Target, a cupin domain-containing protein from Rhodoligotrophos: MGIITLDRHAPDSPKPEADRPGKVISGNPTNITWNFTEHEDGRLVSGMWESEVGKWEASFPEWEFCHIISGEVIITVGNKATTYRAGDAFVMEPGLVCTWEVTQKLLKHYVILAPKG

Starting antibody Fv, with heavy-chain residues marked H:, light-chain residues L:, and each chain numbered sequentially as shown: VH: QVQLVQSGAEVKKPGSSVKVSCKVSGGTFNRDIINWVRQAPGQGLEWMGRIIIKFGKTNYAQKFQGRVTITADESTSTAYMELSSLRSEDTAVYYCARSRLFSRKAIWGQGTMVTVSS VL: DIQMTQSPSSLSASVGDRVTITCQASQDISMYLNWYQHKPGKAPNLLISDAFLLQTGVPSRFSGSGSGTHFTFTISSLQPEDIATYYCQHGYYRSPTTFGQGTKLEIK

The two are predicted to dock like this:
Amino acid sequence: MGIITLDRHAPDSPKPEADRPGKVISGNPTNITWNFTEHEDGRLVSGMWESEVGKWEASFPEWEFCHIISGEVIITVGNKATTYRAGDAFVMEPGLVCTWEVTQKLLKHYVILAPKG
Amino acid sequence: QVQLVQSGAEVKKPGSSVKVSCKVSGGTFNRDIINWVRQAPGQGLEWMGRIIIKFGKTNYAQKFQGRVTITADESTSTAYMELSSLRSEDTAVYYCARSRLFSRKAIWGQGTMVTVSS
Amino acid sequence: DIQMTQSPSSLSASVGDRVTITCQASQDISMYLNWYQHKPGKAPNLLISDAFLLQTGVPSRFSGSGSGTHFTFTISSLQPEDIATYYCQHGYYRSPTTFGQGTKLEIK
């Protein structure tokens, strides 16, 4: 119980997990995740996520809140593109299918809530 | 790189038990989800159960409820699947598979042949 | 447990053919549907997650679609190395998972 600070540079920060998107359209986007909190057997998680420049097809079966710390991403849903930059926040509703185009190395906070199952 | 190495092949008699191990290296085991899947000769893939290691939470397929026990030992980064009251129909290759929360990736062990014969 | 029904159970096709396999779930599973390729003597190989999301290194001739209860897996131009059994799988870590019964694919 208490306050958990999301500081990826702290000595007790979670070990980062590297990954790549499965369907890359361009670039070499390597993603790094720091998963700071986990509740309800992993149903609710929060942390930080970083991506190198690139473009890929993405899906979001879970509800996700994002707050952009630095960098730039263009998210396209259907034929509508929206650009997000430092200080912007948005929510991806469950079932979203889109493309992500990171145009400047991106860092974000996230909160993910999975369905009950 | 995460690797899953399973224990070797076993020959068992009906009515006995088998315990298959799955050692996970190259990751943070506490954050892993380990699933167990089997395939009997000439049959499809059949999910048996899983453990979410951080929470010690298990889920079992209804068919195996009461006969299967899945455990984990964090000190050795090893998950175990124990199947009791073995029958000839339990002859199969048993696989462990590792994933993480919200990951779209799965990494599989090499499989363990278990033969149940009199 | 959720039941997953694949169709067809077996299929023969020629190199270059378009192959389609369907999967029906007994209840709404949103997009939590995976497609696996399984060759004898090898571990199962995840091809597609979230009904459509191609995994790293998987050729673009493989694709998937669907949501809810009805899902489709397609090989746009069949290759000799695609001989395998294909499984759909309802996979979500917070609920029991189920594989379809499989579709055995052979080349003529």

Nothing here was measured in a laboratory: the structures and the effects on binding are all computational predictions.

### Round 1: L:Y32L/L:Y93H

What happens when two light-chain tyrosines, L:Y32 in CDR-L1 and L:Y93 in CDR-L3, become leucine and histidine? The pair is less likely to bind, by the model, so the starting design remains the running best. L:Y32 lies against target P61 and P115 and hydrogen-bonds to target E62; L:L32 keeps only P61. L:Y93 hydrogen-bonds to the backbone of target G42 and R43, and L:H93 keeps only G42. A likely reason is that leucine has no polar group to offer the acid E62.

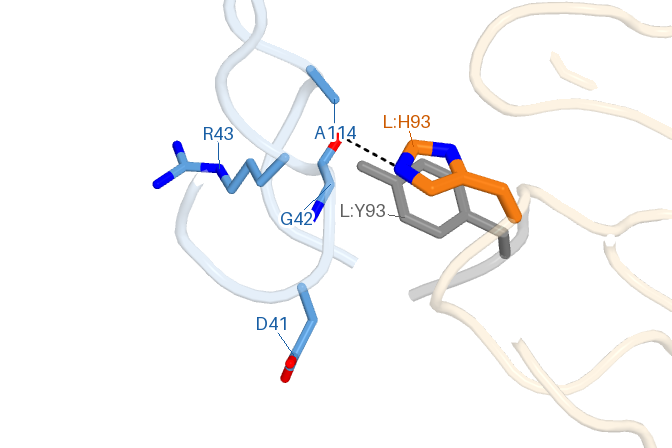
L:Y93H near target G42 and R43, with the old side chain in gray, the new one in orange and the target's residues in blue. In every panel, a dashed line is a polar contact in that particular model; a bond that most other predictions lack is treated as absent in the text.

### Round 2: L:F52L/L:Y92R

Can L:F52 in CDR-L2 shrink to leucine while L:Y92 in CDR-L3 becomes a charged arginine? Predicted affinity is far lower, and neither mutation is kept. L:F52 touches target S59 and V97; L:L52 holds on to V97 alone. L:Y92 covers target A114, P115 and G117 and hydrogen-bonds to the backbone of P115. L:R92 gives all that up for one hydrogen bond to the backbone of target K116. Perhaps a charged chain is a poor stand-in for an aromatic ring beside alanine and proline.

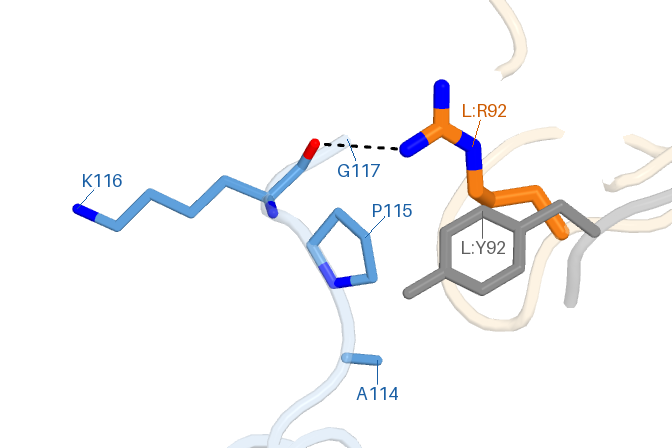
L:Y92R beside target A114, P115, K116 and G117.

### Round 3: H:F55R/L:Y92S

What if H:F55, in CDR-H2, turns into arginine near an acidic stretch of the target, while L:Y92 becomes a small serine? The double mutant ranks about level with the running best and is not carried forward. H:F55 sits over target D41 and G42; H:R55 forms salt bridges with target E38 and D41. L:S92, however, keeps no lasting contact with the target, and H:R31 loses its own salt bridge with E38. The new charge pairs may offset what the tyrosine gave, though the two effects cannot be separated here.

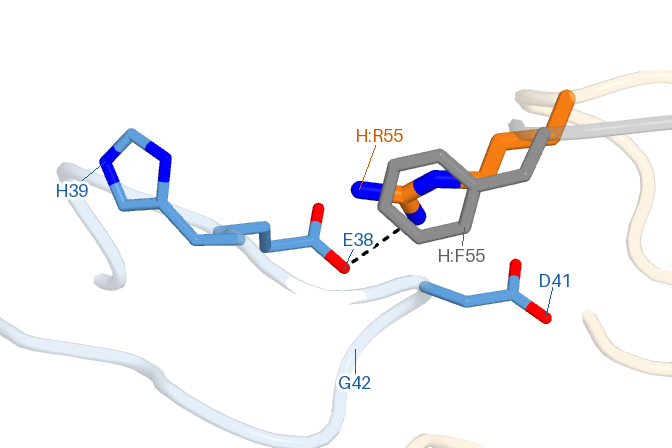
H:F55R facing target E38 and D41.

### Round 4: H:K54N/H:F55N

Suppose both neighbors in CDR-H2, H:K54 and H:F55, become asparagine. Does a polar but uncharged pair serve as well? This version ranks lower, and the starting design stays in front. H:K54 forms a salt bridge with target E38, whereas H:N54 only grazes that residue. H:F55 rests on target D41 and G42; H:N55 has a hydrogen bond to D41 instead. Losing a positive charge opposite an acid is the plainest explanation.

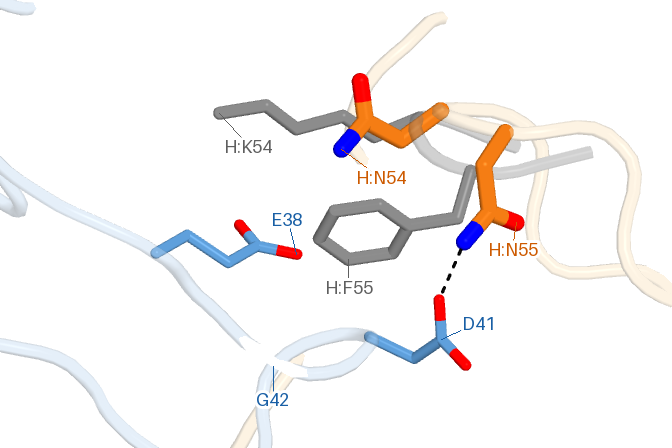
H:K54N and H:F55N near target E38, D41 and G42.

### Round 5: L:Y32F/L:F52A

How much rides on the hydroxyl of L:Y32 in CDR-L1, if L:F52 in CDR-L2 is also cut back to alanine? By the model, the result is far less likely to bind, and both mutations are dropped. In the running best, L:Y32 touches target P61 and P115 and hydrogen-bonds to E62, while L:F52 covers S59 and V97. The mutant's placement on the target is too uncertain to read new contacts from. Phenylalanine cannot make the tyrosine's hydrogen bond to E62, which may contribute, but the alanine may matter too.

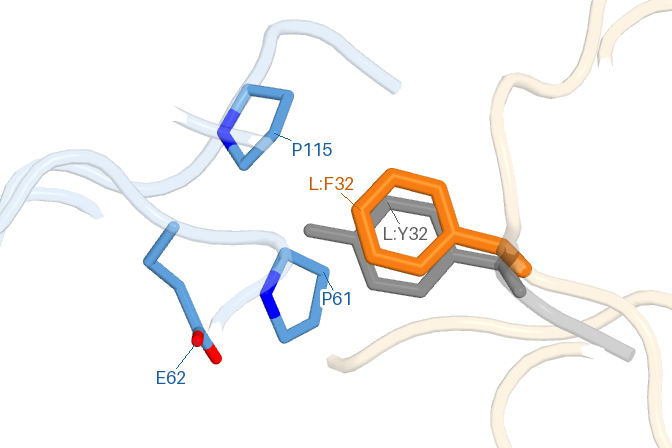
L:Y32F near target P61, E62 and P115.

### Round 6: H:R31K/L:F52S

Does H:R31, in CDR-H1, need to be arginine, or will lysine do, when L:F52 becomes serine as well? The answer is a near tie in predicted affinity, and the running best is unchanged. H:R31 has a salt bridge with target E38 and a hydrogen bond to the backbone of N35. H:K31 swings to another acid, pairing with target E17 and hydrogen-bonding to the backbone of K15. L:S52 has only a faint touch on V97. Lysine keeps the positive charge, which probably helps it find a new acidic partner.

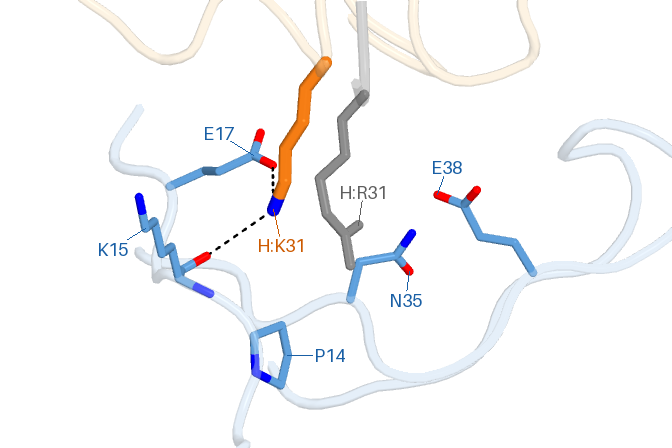
H:R31K among target K15, E17, N35 and E38.

### Round 7: L:T56I/L:Y93L

Could more greasy surface help, with L:T56 in CDR-L2 changed to isoleucine and L:Y93 in CDR-L3 to leucine? The pair ranks lower than the running best and goes no further. L:T56 has only slight contact with target R20, P21 and G22, and L:I56 settles more firmly against A18, D19 and R20. L:L93 touches R43 but cannot replace the tyrosine's hydrogen bonds to the backbone of G42 and R43. Salt bridges from H:R31 and H:K54 to E38, and from H:K105 to D19, also vanish. The lost polar contacts plausibly outweigh the added greasy one.

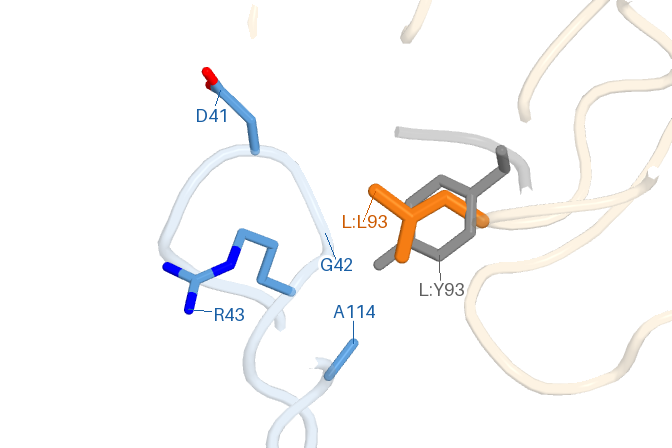
L:Y93L near target G42 and R43.

### Round 8: L:Y32M/L:D50H

Will a flexible methionine do the work of L:Y32 in CDR-L1, and histidine that of L:D50 in CDR-L2? Predicted affinity drops a long way, and the starting design still leads. L:M32 keeps target P61 but loses P115 and the hydrogen bond to E62. L:D50 hydrogen-bonds to target S59 and touches both S59 and P61; L:H50 retains only P61. Methionine has no group to hydrogen-bond with E62 as tyrosine does, a probable part of the cost.

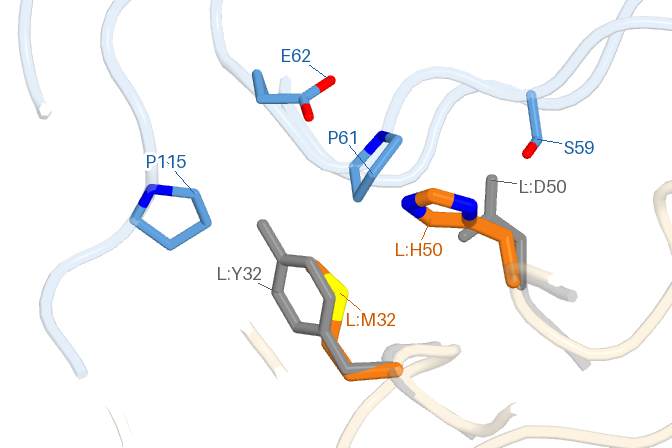
L:Y32M and L:D50H around target S59, P61, E62 and P115.

### Round 9: H:R31K/L:M31L

H:R31K returns, now joined by L:M31L in CDR-L1. Does the new partner change the verdict? This combination is more likely to bind, by the model, and it becomes the running best, with both mutations carried forward. L:M31 sits against target S59, P61 and G95, while L:L31 moves onto G95 and V97. H:K31 touches K15 and E17 only lightly, without the arginine's salt bridge to E38. A greasy leucine beside valine is a sensible match, but no round tests L:M31L alone.

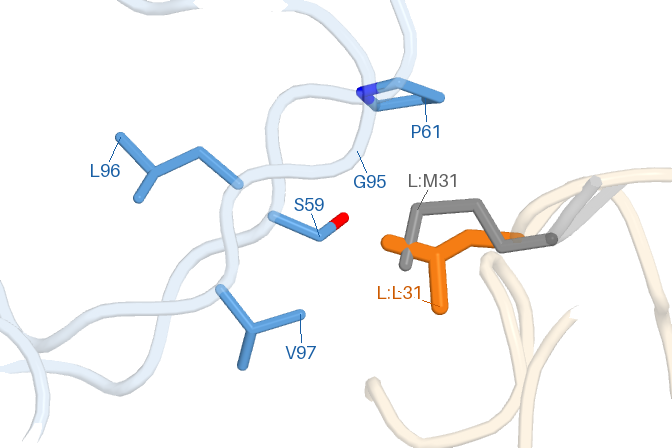
L:M31L near target S59, P61, G95 and V97.

### Round 10: L:L31A/L:D50E

With leucine now at L:31, can it be trimmed to alanine while L:D50 in CDR-L2 grows into glutamate? The change ranks far lower, so the running best keeps L:L31 and L:D50. Before the change, L:L31 covers target G95 and V97, and L:D50 hydrogen-bonds to S59. Afterwards the model cannot settle on a reliable arrangement, so no contacts can be compared. Alanine offers less greasy surface to V97, and the longer acid may fit S59 less well; either could be at fault.

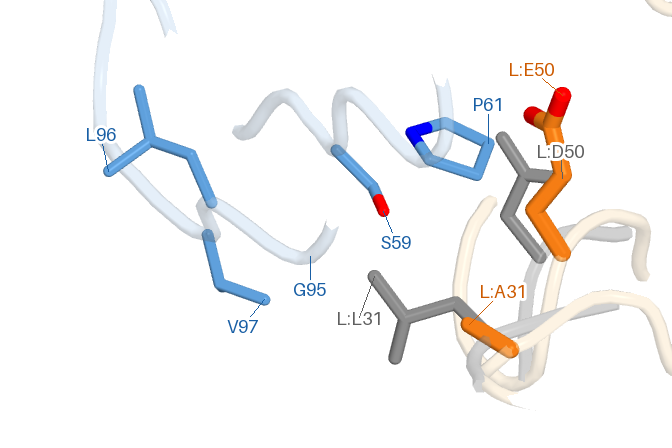
L:L31A and L:D50E near target S59, G95 and V97.

### Round 11: H:R100N/L:Y92T

What if H:R100 in CDR-H3 loses its charge by becoming asparagine, and L:Y92 in CDR-L3 loses its ring by becoming threonine? The double mutant is far less likely to bind, by the model, and is set aside. H:R100 forms a salt bridge with target E17; L:Y92 covers A114, P115 and G117. The mutant's pose is again too uncertain to interpret. Asparagine cannot form that salt bridge and threonine has no aromatic ring, so both are suspects.

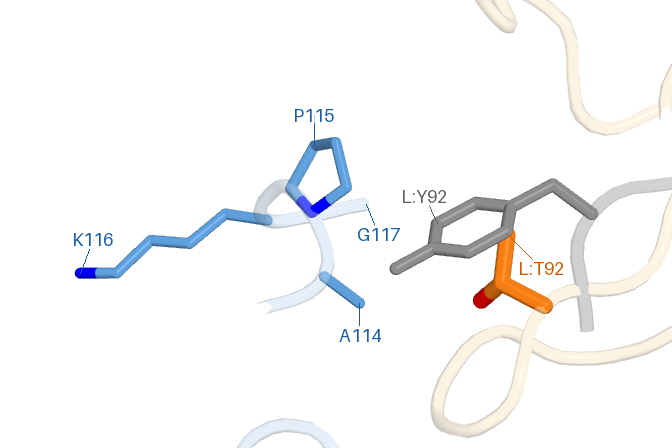
L:Y92T beside target A114, P115 and G117.

### Round 12: H:F55Y/L:Y93F

Here a hydroxyl is added at one site and removed at another: H:F55 becomes tyrosine and L:Y93 becomes phenylalanine. Does the trade pay? Predicted affinity is about the same, and the running best stands. H:Y55 keeps target D41 and G42 and adds hydrogen bonds to E38 and to the backbone of G42. L:F93 exchanges its hydrogen bond to the backbone of G42 for contact with that same residue. The gain and the loss may roughly cancel.

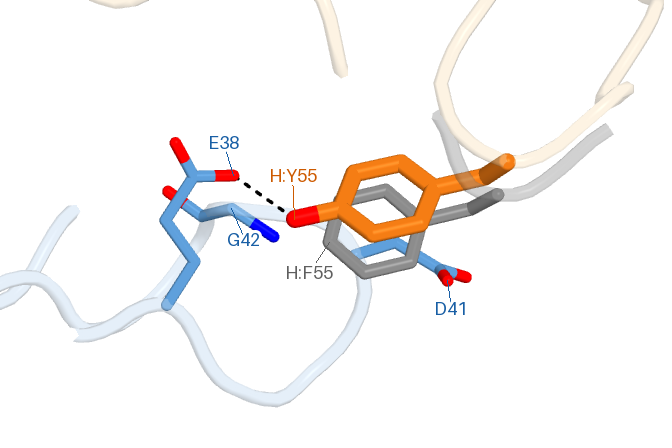
H:F55Y near target E38, D41 and G42.

### Round 13: L:Y32F/L:R94K

Can L:Y32 lose its hydroxyl if its partner is the mild swap L:R94K in CDR-L3? No: the pair ranks far lower and is not adopted. L:F32 still rests on target P61 and P115, but its hydrogen bond to E62 is gone. L:R94 hydrogen-bonds to the backbone of E40 and D41; L:K94 forms a salt bridge with D41 instead and stays against R43. Since the ring contacts largely survive, the missing hydrogen bond to E62 is a reasonable suspect, though L:R94K may share the blame.

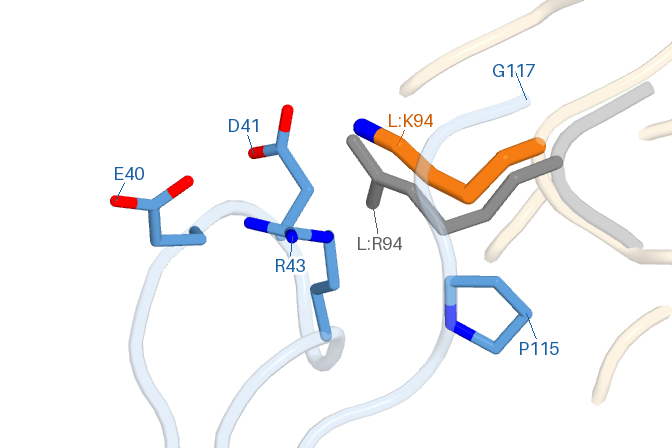
L:R94K near target E40, D41 and R43.

### Round 14: L:Y32H/L:R94L

And if L:Y32 becomes histidine, which is still a ring, while L:R94 becomes an uncharged leucine? Predicted affinity is again far lower, and the running best is untouched. L:H32 keeps target P61 but loses P115 and the hydrogen bond to E62. L:L94 stays against R43 without any hydrogen bond to the backbone of E40 or D41. Leucine's side chain cannot form such bonds, which may account for part of the fall.

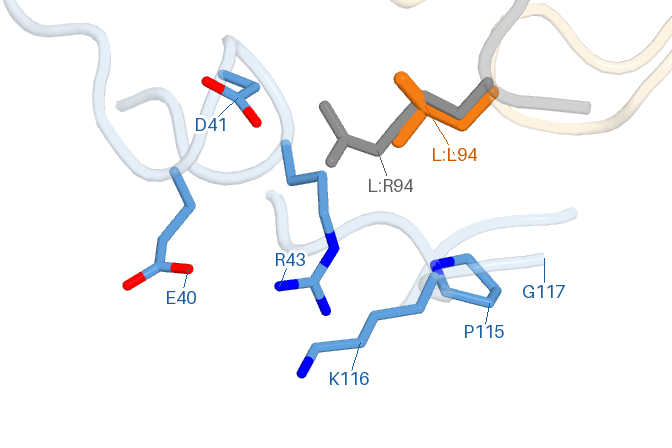
L:R94L near target E40, D41 and R43.

### Round 15: H:T28V/L:Y92N

Would a greasier H:28 in CDR-H1 make up for asparagine at L:92? The combination is much less likely to bind, by the model, and neither mutation stays. H:V28 makes firmer contact with target K15 than H:T28 does. L:N92, though, has no lasting contact, where L:Y92 covers A114, P115 and G117 and hydrogen-bonds to the backbone of P115. Small, polar asparagine probably cannot fill the place of a large aromatic ring.

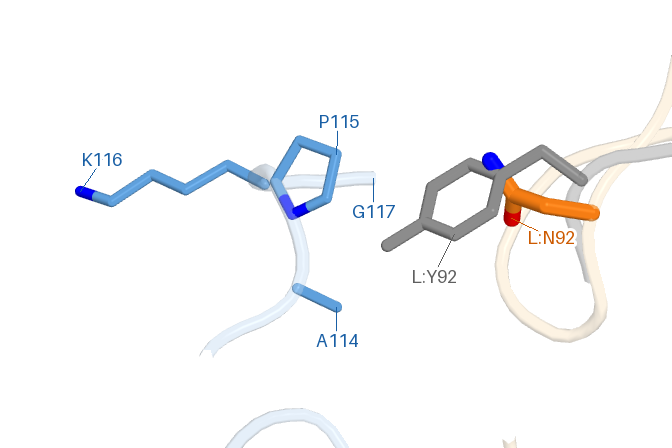
L:Y92N beside target A114, P115 and G117.

### Round 16: H:R104K/L:I29V

What do two conservative swaps do, H:R104K in CDR-H3 and L:I29V in CDR-L1? The design ranks higher and becomes the new running best, with both mutations kept. Yet H:R104 has a salt bridge with target E62 and contact with P61, while H:K104 only skims S59 and P61. L:29 does not touch the target before or after. Elsewhere, H:K31 regains the backbone of K15 and sits against E17, and H:K105 gains a hydrogen bond to the backbone of R20. These contacts do not clearly explain the improvement.

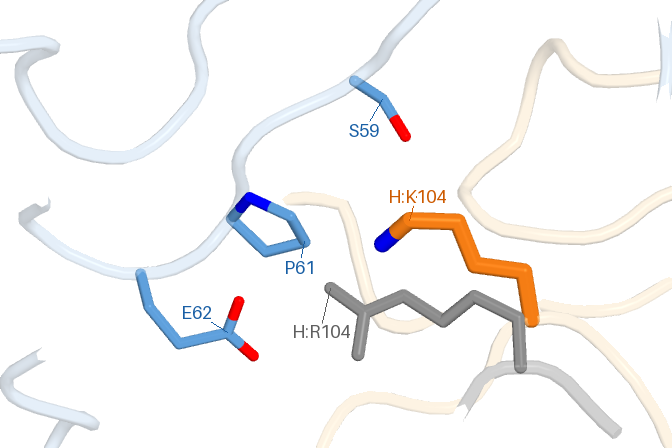
H:R104K near target S59, P61 and E62.

### What this target wants from a binder

The overall best is the design from the last round, which carries H:R31K, H:R104K, L:I29V and L:M31L and is predicted to bind better than the start: VH: QVQLVQSGAEVKKPGSSVKVSCKVSGGTFNKDIINWVRQAPGQGLEWMGRIIIKFGKTNYAQKFQGRVTITADESTSTAYMELSSLRSEDTAVYYCARSRLFSKKAIWGQGTMVTVSS VL: DIQMTQSPSSLSASVGDRVTITCQASQDVSLYLNWYQHKPGKAPNLLISDAFLLQTGVPSRFSGSGSGTHFTFTISSLQPEDIATYYCQHGYYRSPTTFGQGTKLEIK

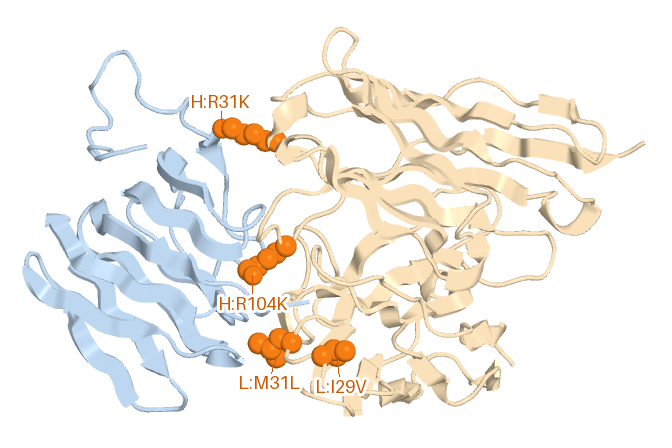
The whole final complex, with the target in pale blue, the binder in pale orange and the side chains that differ from the start as orange spheres.

What do the predictions favor? On the heavy chain, they favor positive side chains facing the target's acids: H:K54 at E38, H:K57 at D41, H:R100 at E17 and H:K105 at D19. Only H:K54 and H:R100 were mutated, each alongside another change, so their importance is likely but not isolated. Lysine is acceptable at H:31 and H:104. H:F55 tolerates tyrosine and perhaps arginine, while asparagine fell short together with H:K54N.

On the light chain, L:32 favors tyrosine, which joins contact with P61 and P115 to a hydrogen bond with E62. Every replacement tried there ranked lower, always with a second mutation present. L:92 also favors tyrosine, against A114 and P115; arginine, threonine and asparagine came with large losses, though serine held level beside H:F55R. L:31 suits a greasy leucine near V97, and L:50 suits aspartate near S59. Keep a side chain at L:94 that can hydrogen-bond to the target's backbone, as arginine does. L:93 is more forgiving, since phenylalanine held level there. L:52 remains unclear: serine drew even, but leucine and alanine appeared in much weaker pairs.

What is best avoided, then? Stripping positive charge from the surface facing the acids, and replacing L:Y32 or L:Y92 with small or purely greasy side chains.